The target is a PKD domain-containing protein.

Target sequence: MSDLTSFYPSKPRASSEPDGWTVVGLDTNFMTDATVHTATGRLLNQQASVRFTPVGFVWDYGDGQRATTRTAGASWASLRVAEFSPTPTSHAYAATGTYDVQVIVVYTARYRLGSGAWRDVTGTLSLSAPTLKVIASDATTVLVRRDCAADPRGPGC

Starting binder sequence: MRNVVITTIYVKFPVSERNLKYAVRLAIRFAGEYKLKVKRQELYLEPSEDGKELIVRLEVEEEEQ

Structure prediction before any mutation:
Amino acid sequence: MSDLTSFYPSKPRASSEPDGWTVVGLDTNFMTDATVHTATGRLLNQQASVRFTPVGFVWDYGDGQRATTRTAGASWASLRVAEFSPTPTSHAYAATGTYDVQVIVVYTARYRLGSGAWRDVTGTLSLSAPTLKVIASDATTVLVRRDCAADPRGPGC
Amino acid sequence: MRNVVITTIYVKFPVSERNLKYAVRLAIRFAGEYKLKVKRQELYLEPSEDGKELIVRLEVEEEEQ
């Protein structure tokens, strides 16, 4: 079996603000929990460590739009911006619907055998998060005008 | 004899404690975008017809002309 099957990055997860929901025309803030992390195991009968570093994120927002980012994203609170502000990983939908959102995280790696030096692994490894469903809805506004003295049965009376 | 104008904003969202705050804040934000001369506003929370969603209903009564 390939040595690659023994060391894989942790499966990332995608999330959104609001949680799996948004309103058409507003930025929905997307993020993933992908971070630098180390997997340990054995390679060639030695203890080995592989350190995975996310270096790119490919977003498919489910509406035909895509983006590539260098950040995993962060909550509006962590970014210290108002809710519904644009962020590097946000997206606004143009139509109502249910959208399947995917992020592919691109990792580079370094490895170490025992207590030796870290060495680069050639190439990248891509992993997708499980699909995140987002419902994009409309907000509706109803105007009711009432002159209750003149028309007691009128709108808003 | 009042001429009462009420603007009602509905935000429907999947049931979620975390989304309730966003829905309320969005309703208030949308009301603000209309730049109404607010006399009074009231906020209600009600289930959708199928019971799987919640609706924030914000009623804004406008000052008379």

All structures and binding effects described here are computed predictions, not experimental measurements.

Trial 1 introduces Pro14Ala + Ala23Glu + Arg29Gln into the starting binder, the initial template, and comes out far behind in the prediction. In the template, the loop residue Pro14 rests against target Trp21, while the helix residues Ala23 and Arg29 only graze the target. The variant cannot be placed reliably, so its contacts are unknown. A carboxylate near the Trp21 ring may be unfavorable, but the three changes cannot be separated.

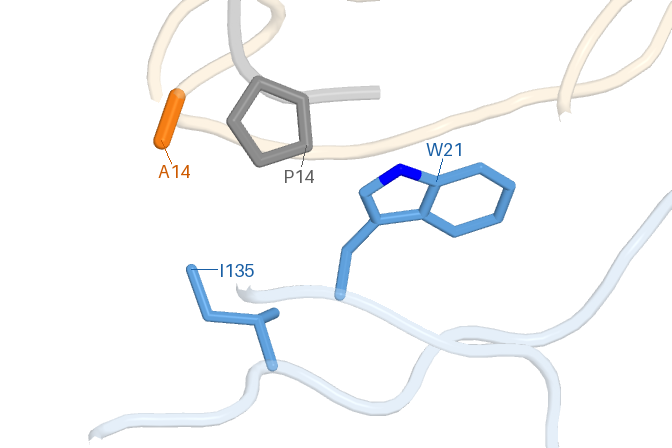
Pro14Ala beside target Trp21 and Ile135, with the old side chain in gray, the new one in orange and target residues in blue. In every panel, a dashed line is a polar contact in that particular model; the text goes by what most predictions agree on, which may be fewer bonds.

Trial 2, Val5Gln, leaves computed binding about the same. Valine, on the binder's first strand, lies against target Leu143 and Arg145, whereas glutamine keeps only the Arg145 contact. The nonpolar contact with Leu143 appears dispensable here, and the template is retained.

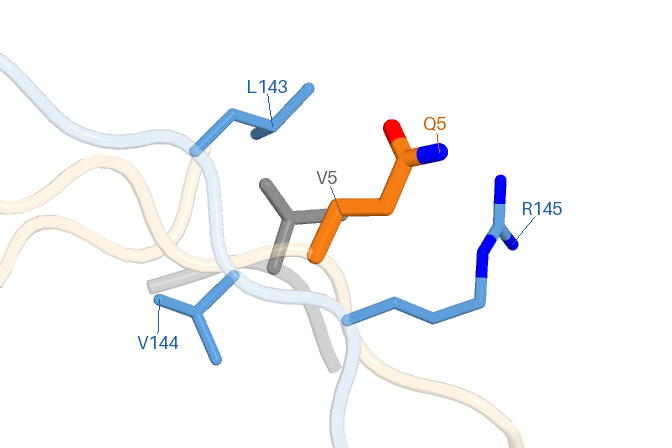
Val5Gln with target Leu143, Val144 and Arg145.

In trial 3, Thr8Ile is predicted neither to improve nor to impair binding, and is not kept. This strand position hydrogen-bonds to target Val142 through the backbone, which either residue can do. Isoleucine adds nonpolar contact with target Val144, to no evident benefit.

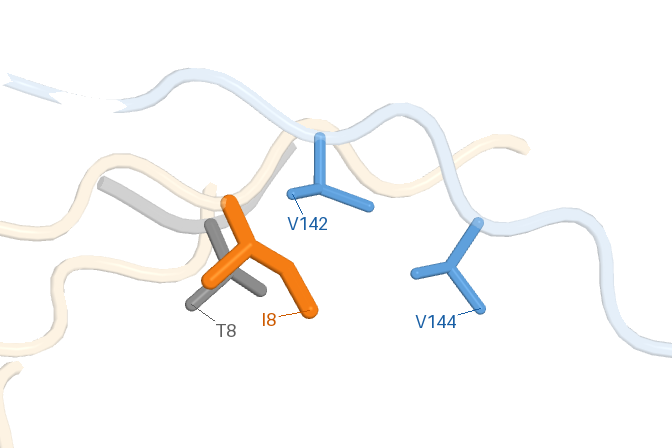
Thr8Ile with target Val142 and Val144.

With Arg18Phe + Tyr22Ile + Arg25Tyr, trial 4 is expected to give a much weaker binder. In the template's helix, Arg18 and Arg25 form salt bridges with target Asp19 and Glu83, respectively, and Tyr22 sits among target Pro18, Trp76, Glu83 and Phe84. No dependable pose emerges for the variant. Removing both positive charges opposite acidic residues is a plausible cause, although the change at position 22 may contribute.

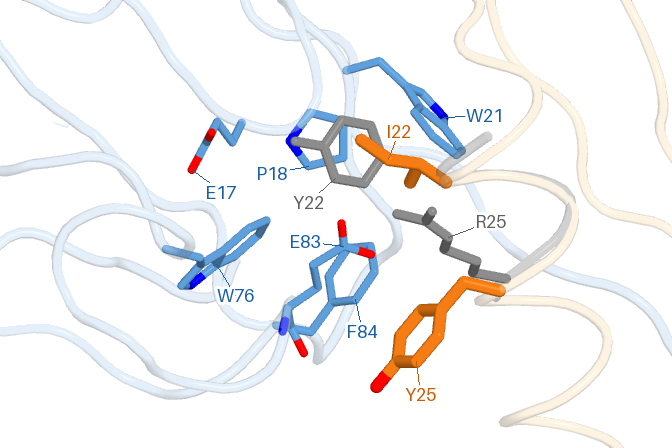
Tyr22Ile + Arg25Tyr laid onto the template's pose, with target Glu17, Pro18, Trp21, Trp76, Glu83 and Phe84.

Trial 5 combines Tyr10Leu + Pro14Ile + Leu26Ala and finishes roughly level in the prediction, leaving the template in place. Binder position 10 trades its backbone bond with target Thr140 for one with Ser137, and position 14 moves from target Trp21 to Ile135. The small Ala26 still meets target Phe84 but not target Leu26. As the pose shifts, the original strand pairing is lost; new contacts, from binder Val15 to target Trp21 and binder Arg29 to target Leu26, may compensate.

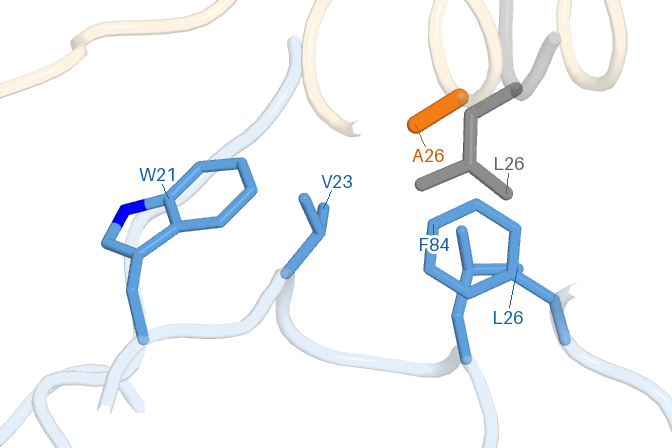
Leu26Ala with target Trp21, Val23, Leu26 and Phe84.

Arg2Asn + Tyr10Gln + Ala23Trp, in trial 6, is predicted to impair binding. Binder position 2 loses its marginal contacts, while the bulky Trp23 presses on target Pro18 and Trp21. The first strand slips by two residues, so that Gln10 pairs with target Val142 instead of Thr140. This register may suit the target less well, though no single change can be blamed.

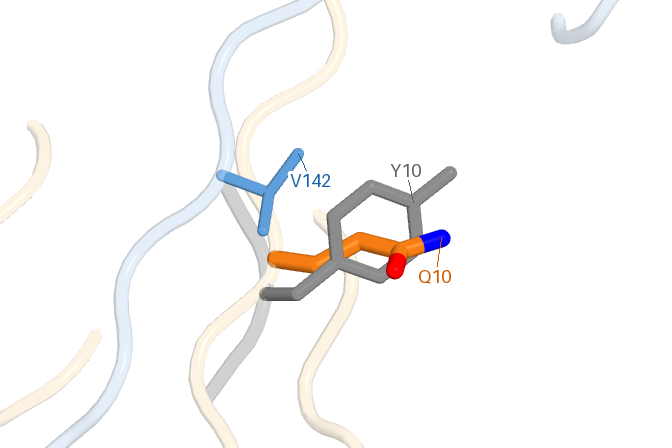
Tyr10Gln near target Val142, with the old binder laid onto the new pose.

Trial 7 makes the single change Phe13Pro, and computed binding goes up sharply. The loop phenylalanine lay against target Trp21, whereas proline only brushes target Ile135, so local contact does not explain the gain. The first strand, however, slides two residues in the direction opposite to that of trial 6: binder Arg2 replaces Val4 as the backbone partner of target Arg146, and binder Tyr10 pairs with target Asp138. Proline restricts the backbone and may shape the loop to favor this register. The variant becomes the template.

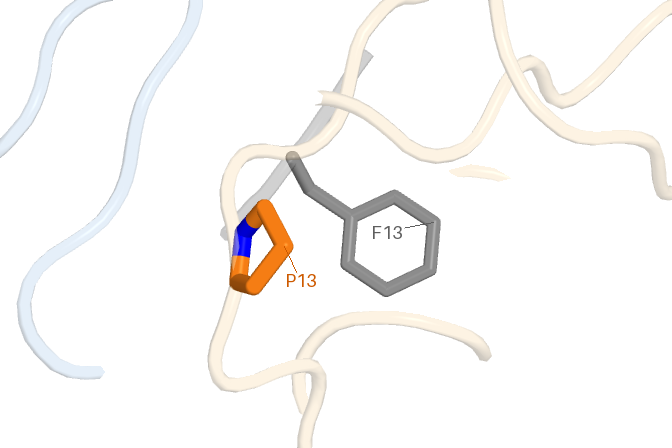
Phe13Pro, with the old binder laid onto the new pose.

Tyr10Ile, in trial 8, makes no appreciable difference to predicted binding and is not adopted. Both residues make backbone hydrogen bonds to target Trp21, Ser137 and Asp138, while packing moves from Asp138 to Ser137. This strand position seems to work mainly through its main chain.

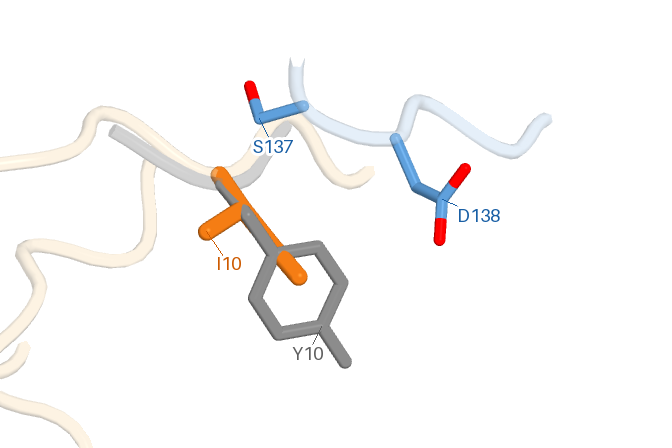
Tyr10Ile with target Ser137 and Asp138.

Trial 9 applies Asn3Glu + Thr7Val + Gly32Ala, and the prediction is essentially unchanged. Binder Glu3 keeps the contact with target Leu143 and adds a salt bridge to Arg145. Binder Val7, lacking a hydroxyl, replaces a hydrogen bond to target Thr141 with packing, and helix position 32 stays clear of the target. These effects may be small or may cancel; the template stands.

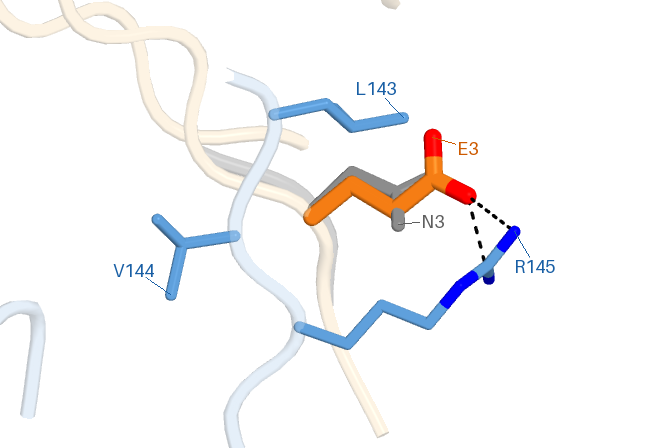
Asn3Glu with target Leu143, Val144 and Arg145.

In trial 10, Thr7Val + Tyr10Arg + Tyr22Phe is expected to bind about as well as the template, which it does not replace. Binder Val7 again lies against target Thr141, and Arg10 preserves the backbone bonds of its position. Binder Phe22 occupies the tyrosine's site and also touches target Glu17, suggesting that the hydroxyl is not essential.

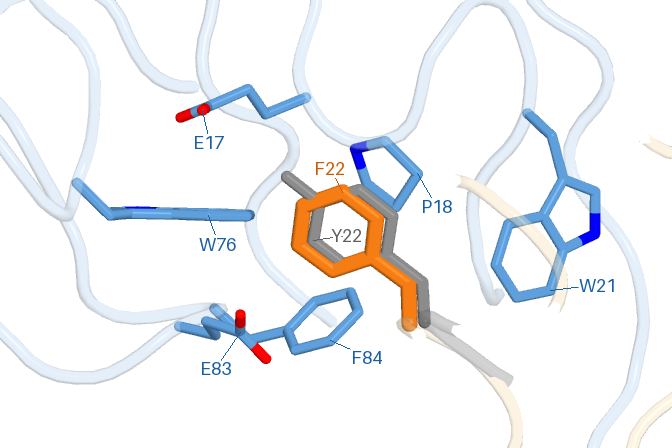
Tyr22Phe with target Glu17, Pro18, Trp21, Trp76, Glu83 and Phe84.

Trial 11, Lys12Pro + Ile28Phe + Phe30Trp, comes out ahead in the prediction. In the binder's loop, Pro12 keeps the lysine's contact with target Ile135 and adds Trp21. On the helix, Trp30 extends beyond target Leu26 to Ala139 and Thr141, while position 28 has no lasting target contact before or after. Binder Arg18 and Tyr22 also gain polar bonds to target Glu17, though some packing is lost elsewhere. A stiffer loop and a broader ring could both help, but neither is tested alone. All three changes pass into the template.

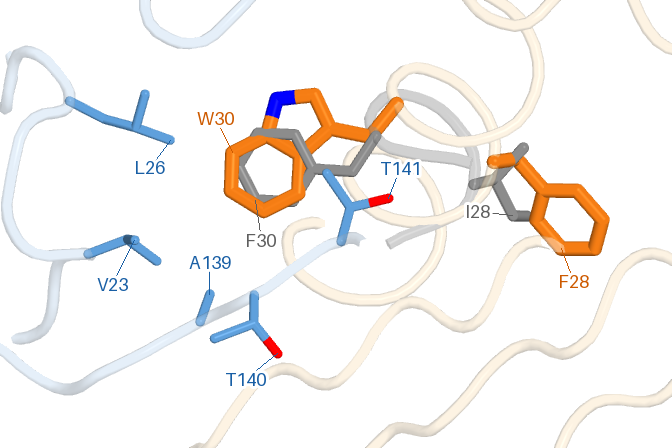
Ile28Phe + Phe30Trp with target Val23, Leu26, Ala139, Thr140 and Thr141.

With Arg2Trp + Ile6Glu + Tyr22Val in trial 12, computed binding holds about steady, and the template is kept. Binder Trp2 removes a positive charge beside target Arg146 and spreads over the following target loop, while binder Glu6 forms a salt bridge with that arginine. Binder Val22 loses target Glu17 and Trp76 but meets Trp21 and Phe84. Gains on the strand may offset a loss on the helix, or position 22 may simply tolerate a smaller nonpolar residue.

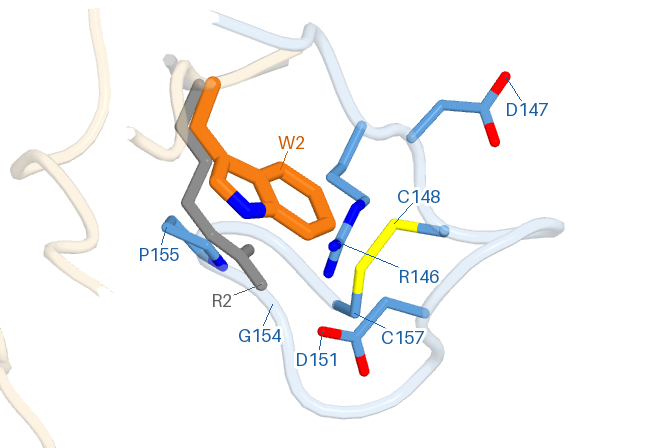
Arg2Trp with target Arg146, Asp147, Cys148, Asp151, Gly154, Pro155 and Cys157.

Trial 13 tests Ala23Ser, which is neutral in the prediction and is not carried forward. Serine sits against target Trp21 as alanine does. Together with the glutamate and tryptophan variants, this is consistent with a preference for small residues at this helix position, although those two came with other changes.

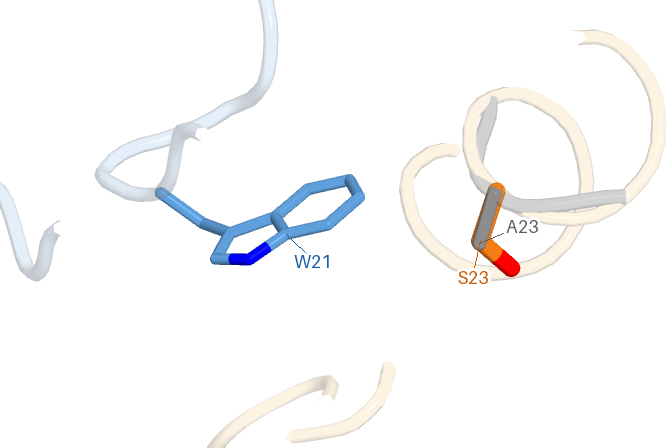
Ala23Ser with target Trp21.

Trial 14 introduces Ile6Leu + Asn19Gln + Arg40His, and computed binding goes down steeply. Binder Leu6 retains its pairing with target Val142 and adds contact with Val144. The longer Gln19 still hydrogen-bonds to the backbone of target Asp19 but no longer packs against that residue, and His40, on the second strand, loses the arginine's bond to the backbone of target Gly156. The bonds from binder Arg18 and Tyr22 to target Glu17 also disappear, with Arg18 turning to target Asp19. Positions 19 and 40 are thus the likelier causes.

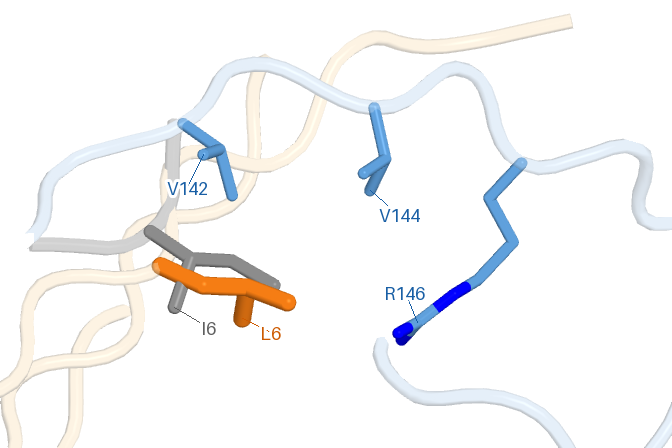
Ile6Leu with target Val142, Val144 and Arg146.

Glu59Asp, in trial 15, has little predicted effect, and the template stays. Glutamate on the binder's third strand makes no persistent target contact, and aspartate only skims target Gly156. A change that conserves charge at the periphery presumably disturbs little.

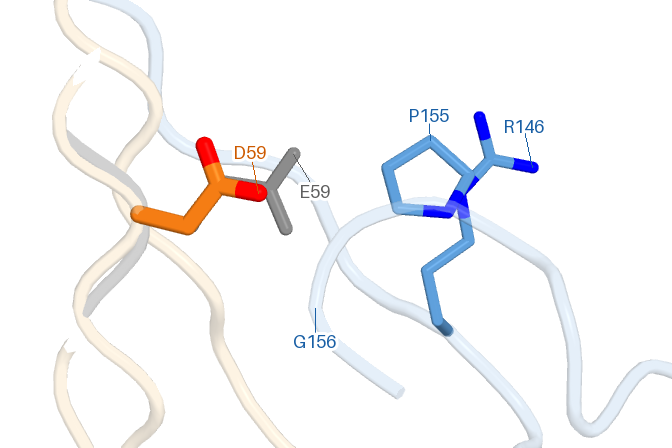
Glu59Asp with target Arg146, Pro155 and Gly156.

In trial 16, Ile6Met comes out about even in the prediction and is set aside. Like leucine, methionine preserves the backbone bond to target Val142 and reaches Val144. This tolerance further suggests that position 6 is not the main problem in trial 14.

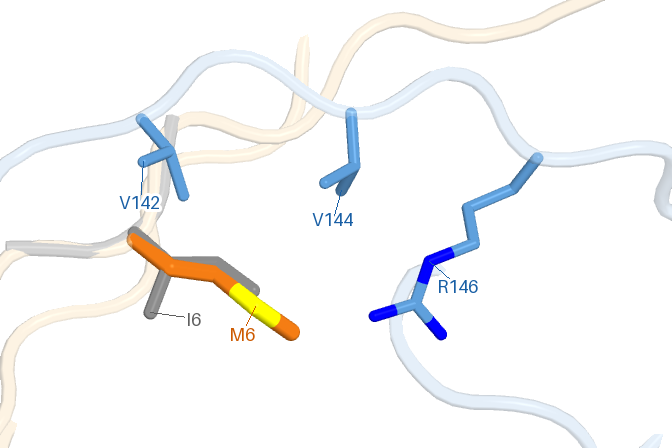
Ile6Met with target Val142, Val144 and Arg146.

Trial 17, Asn19Asp, is expected to yield a weaker binder. The nearly identical shape preserves the hydrogen bond to the backbone of target Asp19 and the packing on that residue and Trp21. However, a neutral amide has become a negative charge beside the target's own carboxylate, making repulsion the likely explanation.

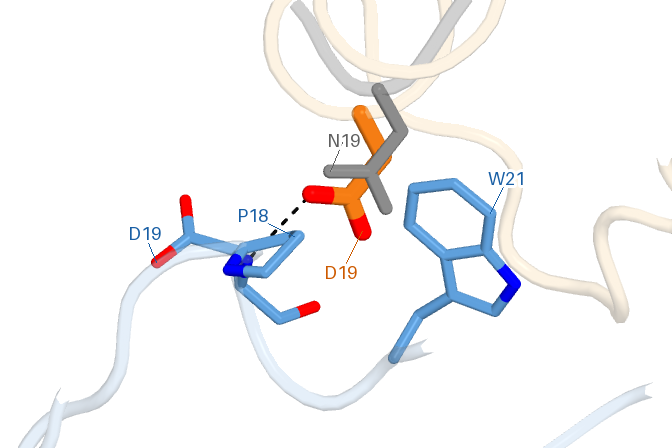
Binder Asn19Asp with target Pro18, Asp19 and Trp21.

Arg25Lys + Tyr34Ser + Glu59Tyr, in trial 18, is predicted to impair binding. Binder Lys25 keeps the salt bridge to target Glu83 without the arginine's packing, and the short Ser34 no longer reaches target Leu143. Binder Thr7 and Trp30 also lose packing on target Thr141. The new contact between binder Tyr59 and target Pro155 apparently does not make up for these losses, though the share of each change is unresolved.

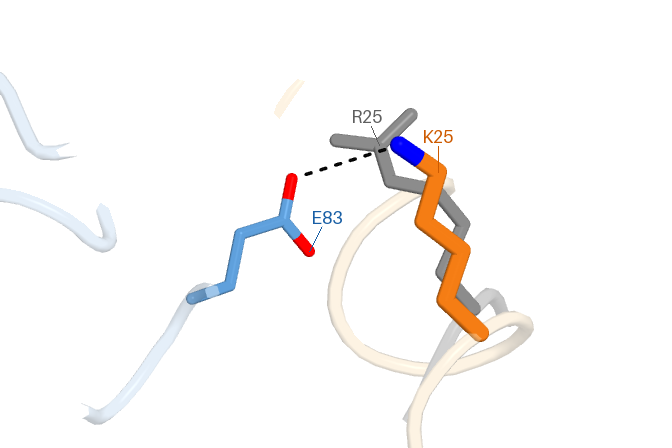
Arg25Lys with target Glu83.

The best design overall is that of trial 11, which carries Lys12Pro + Phe13Pro + Ile28Phe + Phe30Trp. It comes out far ahead of the starting binder in the prediction, and its interface is modelled with confidence.

Final binder sequence: MRNVVITTIYVPPPVSERNLKYAVRLAFRWAGEYKLKVKRQELYLEPSEDGKELIVRLEVEEEEQ

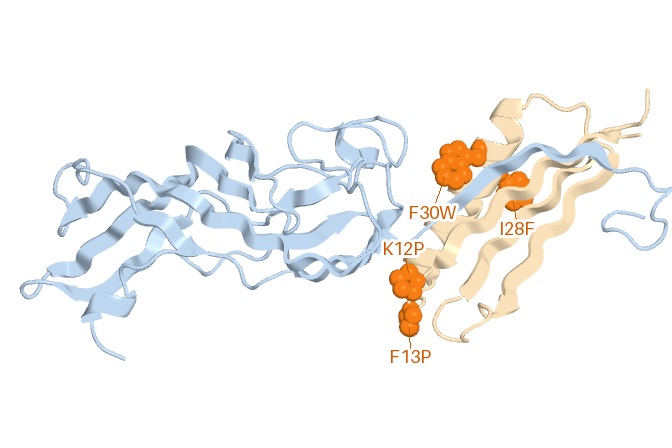
The final complex, with the target in pale blue, the binder in pale orange and side chains that differ from the start as orange spheres.

Against this target, the predictions favor a binder strand whose positions 2, 4, 6, 8 and 10 pair through the backbone with target Arg146, Val144, Val142, Thr140 and Asp138, respectively. Side chains on this strand are fairly interchangeable, and extra packing or salt bridges there bring no clear gain. The following loop matters more: proline at position 13 is the only change predicted to improve binding on its own, and a second proline at 12 fits against target Trp21 and Ile135.

On the binder's helix, the favored pattern is a short, neutral asparagine at 19, a small residue at 23 against target Trp21, and arginines at 18 and 25 facing target Glu17 and Glu83. Nonpolar surface at 22 and 26 covers the patch around target Pro18 and Phe84, while large aromatics at 30 and 34 reach the target strand; most of these helix preferences rest on combined changes. The predictions argue most directly against a negative charge at binder position 19, and more tentatively against lengthening that residue, placing bulk or charge at 23, shrinking Tyr34, or giving up the arginines at 18, 25 and 40.